Designing a minibinder against an IclR family transcriptional regulator

The target is an IclR family transcriptional regulator from Rhodobacterales.

Target sequence: MKSIRKIGQILSLYSAAAPEHGVSEISRSLGVSTSGAHDLVDGLAKIGLLQKVDRGRYRLGPTVASLYHILVDSSALIEAARPVMVKLVEDYGETVHLTVLDQSRIVVADALVGTQTLRVSRAVLGPELAPHFSPAGMLHLSTAGPERLAAYVATHADSRFPLLPKDRWTQQLSDVLQAGYASGPLLNDRDITCCAAQIRNHADIPVAVLSISVPRTRHEIQPRAFRTITMDAAQRISEAMGYMIEET

Starting minibinder: GAEELKRAFFEELRRIYRSGGSERELRGLIERMKASFPPEELREAKIAVLSRLYYALAAERKAAGRAFSPEERRKYRRIRRELVRADPRIDPV

Co-folded model of the target and the binder:
């Protein structure tokens, strides 16, 4: 079990900003000997989860790409979402994300970068960003349930970005849940406005969030339009997931 | 086991759906599910049974080359509401 946790720690070091790591870096990050780190990365390379790219330096390996394709090909959520996300980028040129909440972290299941000259990076949402830093994360938290919320609050009581007071926090989550929509700045980059809408499946269960991330100045011109665009897209994804909305 | 129970309840729910979705029969099914599953597993079991119904119905429509009719959608939504409806703030997964 300890080795599996260390493997998870190694894989978590990788990001778009840091796609390569050396054995010495990994040794320091894990708090293990250099030989211990080398044994772990060499083992990961043998199974293709890492790939050696230079003396003592490793990137994510080709098995990750194979696992990703298997996940995508078998994912009803991604299959339902991708055509809608492509259409959004074609029509509006803004960056879109499909996210899920996994163990109190935002996981990006899919993302498409916008096509406008001034555009938001793909990397602005991800598991390193605490959920309460974004409207997408707040929407995820609004459906997490009381046990997951209590654990989240306890974990983040002393964070750099403290949660709102309990009464305001509860009210904010209730409002977001009822609307199925949230918008506002990213707490770590106030020049970006995130517009997020709830996706539901055939059982009327929240399963994902669709986000459109827009430069603040562009959002401020037409905030109602972005709300409509985002909510309509999330509804189309939900319908593709089998969500049967009541018709009048 | 639990999978056998879910399959049996799915077949019963499917029969209820085909016979018009009687509210009385649906309530009876729900009470039997409450008796068959521990309380902490009941919501998951209800979702699993509903999901099997949905996918069976969707497969039938796909094979027939047609969409759900408005009446079929209303019947499914009613069953969904009765079987799985819970506080929207409670854990969806």
């Amino acid at each position: 079990m300890k080795s599996i946790r260390k493997i998870g720690q190694i894989l978590s070091l990788y990001s778009a900003a840091a796609p390569e790591h050396g054995v010495s870096e990994i040794s320091r990050s894990l708090g293990v000997s250099t030989s211990g780190a080398h044994d772990l990365v060499d083992g990961l390379a043998k199974i293709g989860l890492l790939q050696k790219v230079d003396r003592g330096r490793y990137r994510l390996g080709p098995t990750v790409a194979s696992l990703y394709h298997i996940l995508v090909d078998s994912s009803a959520l991604i299959e339902a979402a991708r055509p809608v996300m492509v259409k959004l980028v074609e029509d509006y040129g803004e960056t879109v994300h499909l996210t899920v909440l996994d163990q109190s972290r935002i996981v990006v299941a899919d993302a498409l970068v916008g096509t406008q000259t001034l555009r938001v990076s793909r990397a602005v949402l991800g598991p390193e960003l605490a959920p309460h830093f974004s409207p997408a994360g707040m929407l995820h938290l609004s459906t997490a349930g009381p046990e997951r919320l209590a654990a989240y609050v306890a974990t983040h009581a002393d964070s750099r970005f403290p949660l709102l007071p309990k009464d305001r926090w509860t009210q904010q989550l209730s409002d977001v849940l009822q609307a199925g929509y949230a918008s506002g700045p990213l707490l770590n980059d106030r020049d970006i406005t995130c517009c997020a809408a709830q996706i539901r499946n055939h059982a009327d269960i929240p399963v994902a969030v669709l986000s459109i991330s827009v430069p603040r100045t562009r959002h401020e011109i037409q905030p109602r339009a972005f709300r409509t665009i985002t909510m309509d897209a999330a509804q189309r994804i939900s319908e593709a997931m089998g969500y049967m909305i009541e018709e009048t | 086991g639990a999978e056998e129970l879910k399959r049996a309840f799915f077949e019963e729910l499917r029969r209820i759906y085909r016979s018009g979705g009687s509210e009385r029969e649906l309530r009876g099914l729900i009470e039997r599910m409450k008796a068959s599953f521990p309380p902490e597993e009941l919501r998951e079991a209800k979702i699993a049974v509903l999901s099997r119904l949905y996918y069976a119905l969707a497969a039938e429509r796909k094979a027939a080359g047609r969409a759900f009719s408005p009446e079929e959608r209303r019947k499914y939504r009613r069953i969904r509401r009765e079987l799985v409806r819970a506080d929207p703030r409670i854990d969806p997964v």

All structures here are models, and all outcomes are predictions from scoring their interfaces, not measurements.

The first variant changes L to E at position 50 and S to D at 51 in the binder's third helix, and Y to F at 76 and R to I at 80 in its fourth. L50 rests against target A203, S51 and Y76 hydrogen-bond to target H202, and R80 bonds to the backbone of target M244. The variant scores far below the starting design and has no reliable placement. Losing the bonding groups at 76 and 80 while adding two acids may be responsible.

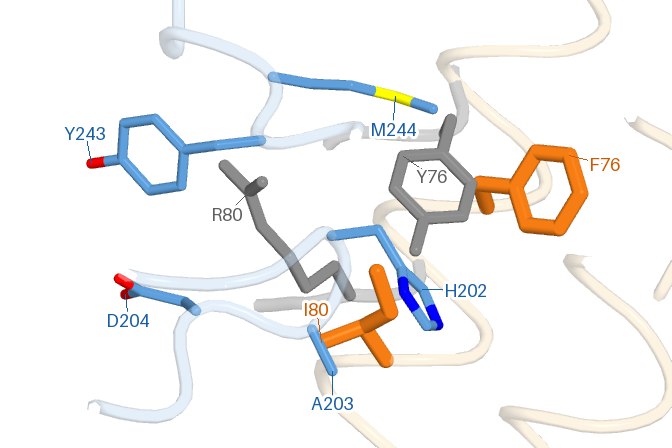
R to I at 80 and Y to F at 76 near target H202, A203 and M244, with old side chains gray, new ones orange and target residues blue. In every panel, a dashed line is a polar contact in that particular model; the text follows the consensus of the predictions, so the two can differ.

Again from the start, a variant changes S to L at position 51, Y to N at 54 and I to N at 90. S51 bonds to target H202, Y54 lies against target H202, G242 and M244, and the loop residue I90 grazes target T143 and G145. The set is computed to be strongly unfavorable, with no trustworthy pose. Leucine cannot donate the serine's hydrogen bond, and asparagine probably covers too little of the ring's footprint.

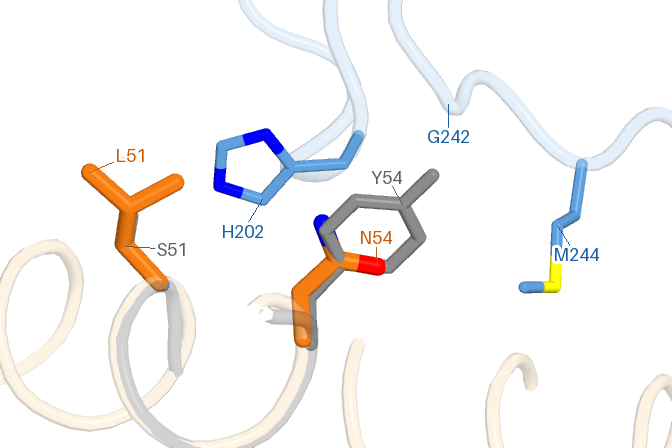
Y to N at 54 and S to L at 51, overlaid on the earlier pose, near target H202, G242 and M244.

Next come L to I at position 50 and, in binder loops, F to K at 68 and R to I at 89. The old residues touch target A203, M244 and L177, respectively. The changes are predicted to diminish binding greatly, and the binder's position becomes uncertain. One plausible cost is placing charged lysine where a ring meets the nonpolar methionine.

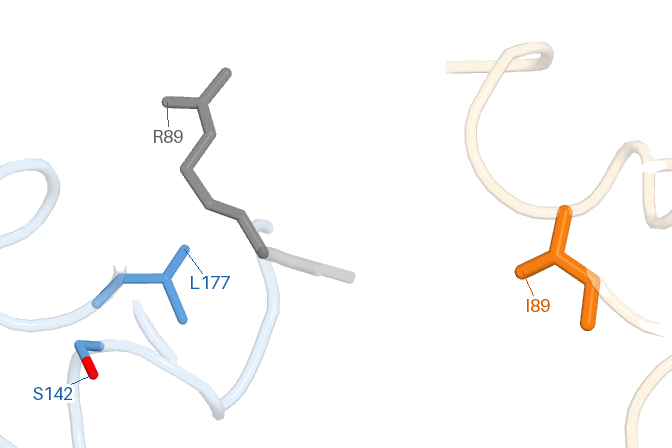
R to I at 89, overlaid on the earlier pose, near target S142 and L177.

Another variant changes Y to Q at position 54, R to F at 77 and I to N at 90. Y54 spans target H202, G242 and M244, and I90 makes only glancing contact. R77, in the fourth helix, lies along target M244 and E246 and bonds to the backbone of I245. The variant badly underperforms the start in silico and finds no dependable pose. The polar amides at 54 and 90 may give up useful nonpolar surface.

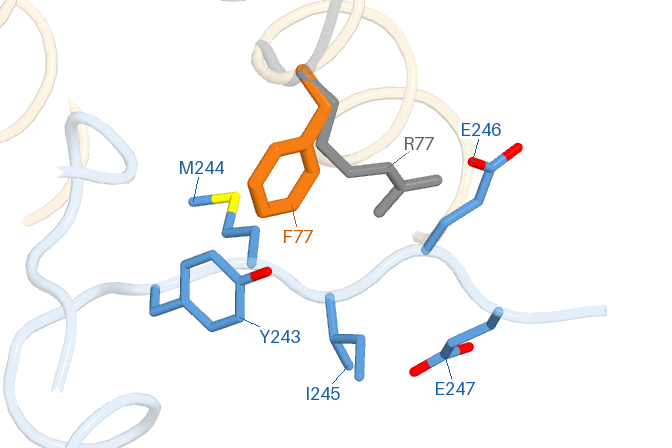
R to F at 77, overlaid on the earlier pose, near target M244, I245 and E246.

The next changes are L to I at position 50, R to I at 77 and I to L at 90. L50 meets target A203, R77 runs along target M244 to E246, and I90 skims target T143 and G145. This variant scores above the start and becomes the best design so far, carrying all three changes forward.

The pose shifts. Binder I77 gives up the backbone hydrogen bond but nestles against target M244, I245 and E246, and L90 reaches target I205. Meanwhile I50 only brushes target A203, and binder R89 leaves target L177. Better nonpolar fit may outweigh the lost bond, though no single change can take the credit. Isoleucine at 50 also appeared in a poorly scoring variant, so its companions evidently matter.

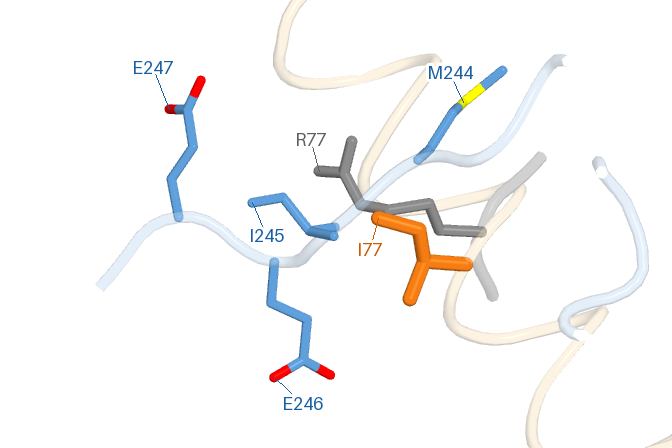
R to I at 77 beside target M244, I245, E246 and E247.

On this new background, a variant changes I to A at position 47, Y to F at 55 and I to L at 77. In the third helix, I47 touches target I205 and Y55 touches target H202, while I77 covers target M244 to E246. The set is predicted to destabilize the complex severely and yields no credible pose. Two changes are conservative, but alanine probably leaves a gap beside target I205.

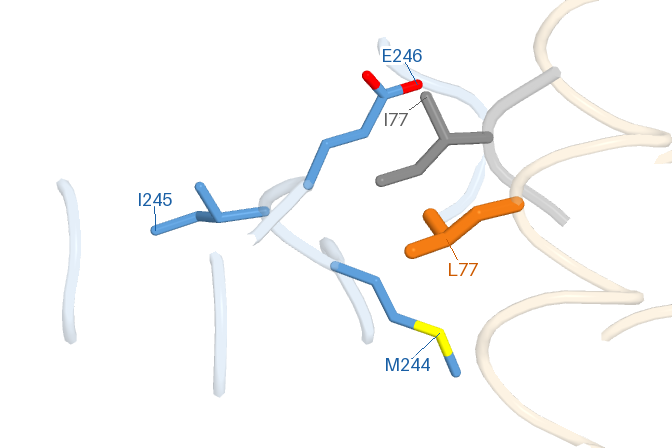
I to L at 77 beside target M244, I245 and E246.

Now S goes to W at position 51, R to F at 73, I to S at 77 and R to F at 80. S51 bonds to target H202, R73 forms a salt bridge with target E247, I77 lies along target M244 to E246, and R80 bonds to the M244 backbone. The variant scores far below the best design so far, with its placement unresolved. The new rings cannot reproduce these polar links, and tryptophan may crowd the histidine.

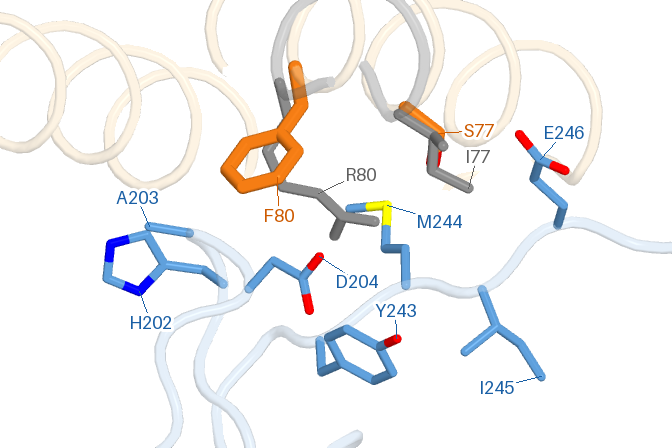
R to F at 80 and I to S at 77, overlaid on the earlier pose, near target A203, D204, M244 and I245.

Another set changes Y to M at position 54, Y to R at 55, R to K at 73 and I back to R at 77. Both tyrosines contact target H202, R73 pairs with target E247, and I77 adjoins target M244 to E246. The result is computed to be highly unfavorable, and no convincing pose emerges. Lysine keeps the charge at 73, so losing both rings around the histidine seems a likelier cause.

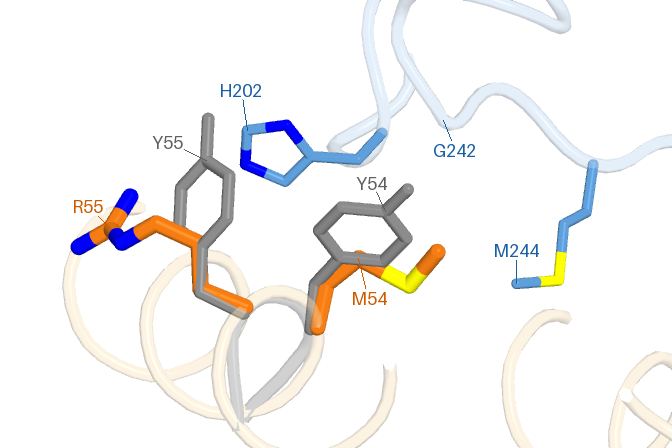
Y to M at 54 and Y to R at 55, overlaid on the earlier pose, near target H202, G242 and M244.

The following variant changes I to W at position 77, R to H at 81 and D to V at 91. Of the old residues, only I77 has steady contacts, with target M244 to E246. The variant underperforms in silico by a wide margin and lacks a reliable pose. Tryptophan may be too bulky here, although the other changes could act indirectly.

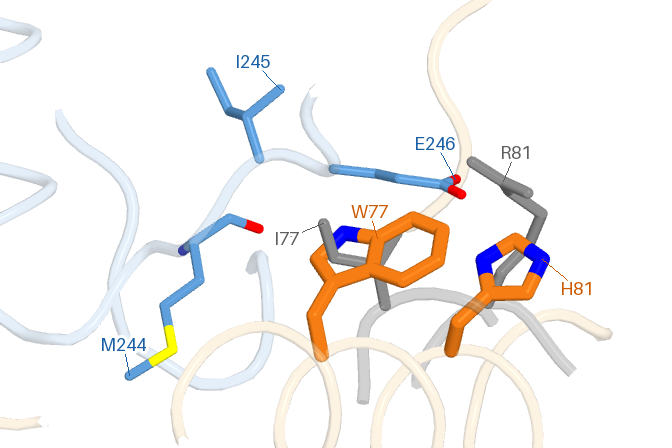
I to W at 77 and R to H at 81, with target M244, I245 and E246.

Next, R goes to K at positions 73 and 81, V to F at 84 and P to L at 92. R73 touches target M244 and pairs with E247, R81 has no lasting contact, V84 grazes target A203, and the loop residue P92 rests on target L177. These changes are predicted to boost binding greatly, and all four carry forward in the best design so far.

Binder K73 keeps the salt bridge, K81 remains out of steady contact, F84 still only grazes target A203, and L92 brushes target G145 and P146. These contacts hardly explain the gain, but others change too. Binder I50 settles against target A203, R80 leaves target D204, and R89 gains a backbone hydrogen bond with target R200 despite their like charges. Binder D91 now engages target T143 and R148. Removing the rigid proline may let the loop rearrange, but no variant isolates that change.

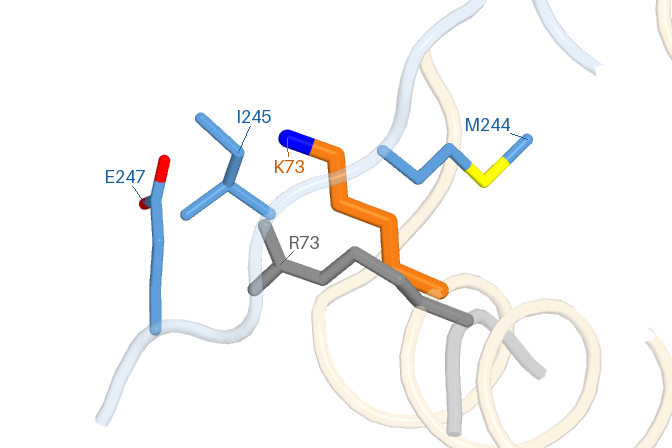
R to K at 73 beside target M244, I245 and E247.

From this design, a variant changes Y to L at position 54, F to Y at 68 and F to W at 84. Y54 and F68 both contact target M244, and F84 lightly meets target A203. The set is predicted to destabilize the complex markedly, leaving the pose uncertain. Leucine is nonpolar but lacks a flat ring, which may matter between target H202 and M244.

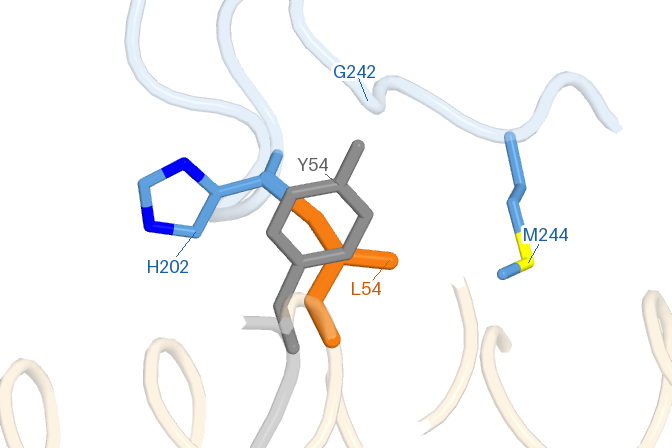
Y to L at 54 beside target H202, G242 and M244.

Then come I to N at position 50, I to M at 77 and D to Q at 91. The isoleucines contact target A203 and M244 to E246, respectively. D91 bonds through its backbone to target T143 and R148 and forms a salt bridge with R148. The variant scores far below the best design so far and has no dependable placement. Neutral glutamine cannot keep that salt bridge, and asparagine probably suits the alanine's methyl group poorly.

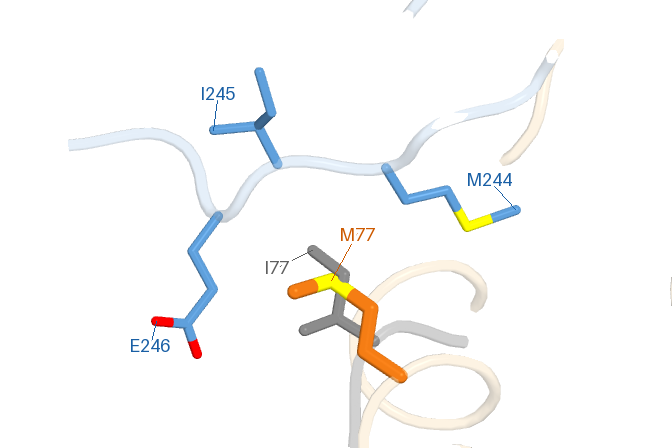
I to M at 77 beside target M244, I245 and E246.

A further variant changes Y to F at position 54, Y to L at 76, F to L at 84 and L to F at 90. Y54 lies across target H202, G242 and M244, Y76 bonds to the H202 backbone, F84 skims target A203, and L90 now touches target T143 and L177. The combination is computed to be very unfavorable, without a trustworthy pose. Leucine cannot make the bond from 76, and a ring at 90 may crowd the loop.

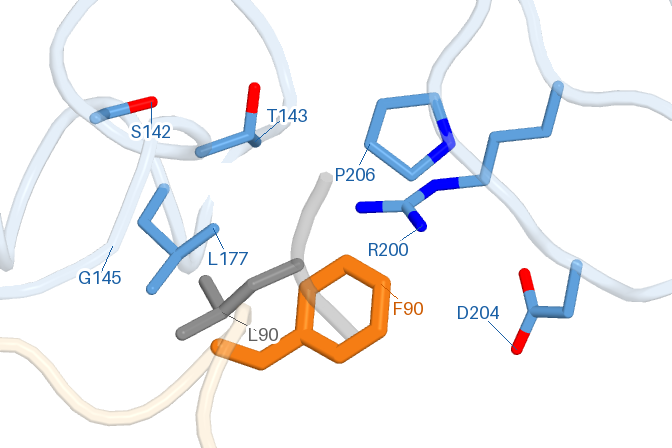
L to F at 90 near target T143, L177, R200 and P206.

Another variant changes Y to S at position 54, I to Y at 77 and D to R at 91. Y54 and I77 both touch target M244, and D91 pairs with target R148. The set is predicted to diminish binding sharply, and the model cannot place the binder reliably. Serine probably leaves a hollow, while arginine at 91 would face another positive charge.

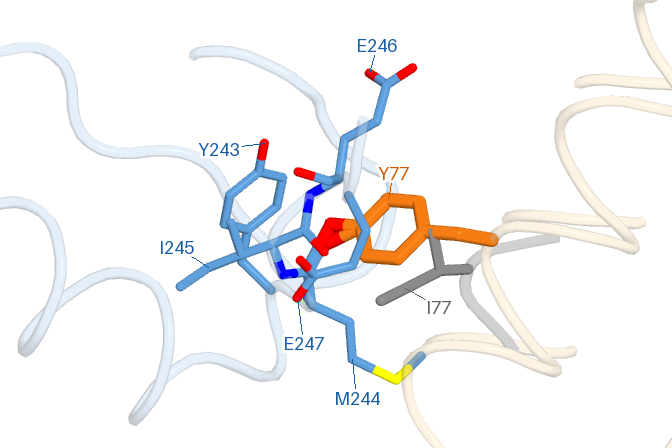
I to Y at 77 near target M244, I245 and E246.

The best design overall scores far above the start and has a confidently modelled interface. It carries I50, K73, I77, K81, F84, L90 and L92.

Final sequence: GAEELKRAFFEELRRIYRSGGSERELRGLIERMKASFPPEELREAKIAVISRLYYALAAERKAAGRAFSPEEKRKYIRIRKELFRADPRLDLV

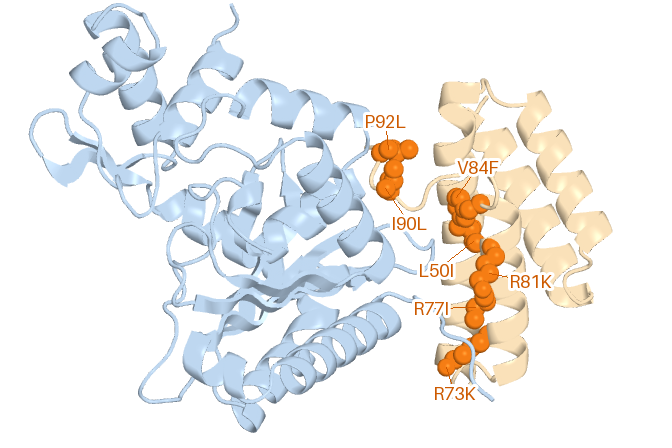
The whole final complex, with the target pale blue, the binder pale orange and side chains that differ from the start as orange spheres.

The predictions favor a binder that surrounds two target loop residues, H202 and M244. Around H202, they favor a small hydrogen-bonding serine at binder position 51 and tyrosines at 54, 55 and 76. Around M244, they favor those rings at 54 and 76, phenylalanine at 68, a compact branched isoleucine at 77 and an arginine at 80 that bonds to the backbone. Isoleucines at 47 and 50 cover target I205 and A203, and leucine at 90 meets target T143 and L177. The favored charges are complementary, with binder K73 facing target E247, R89 facing target D204 and D91 facing target R148.

The predictions argue against replacing Y54, removing the bonding groups at 51, 76 and 80, putting rings at 77, making 50 or 90 polar, or losing the acid at 91. Because every variant combines several changes, these preferences are inferences about each position.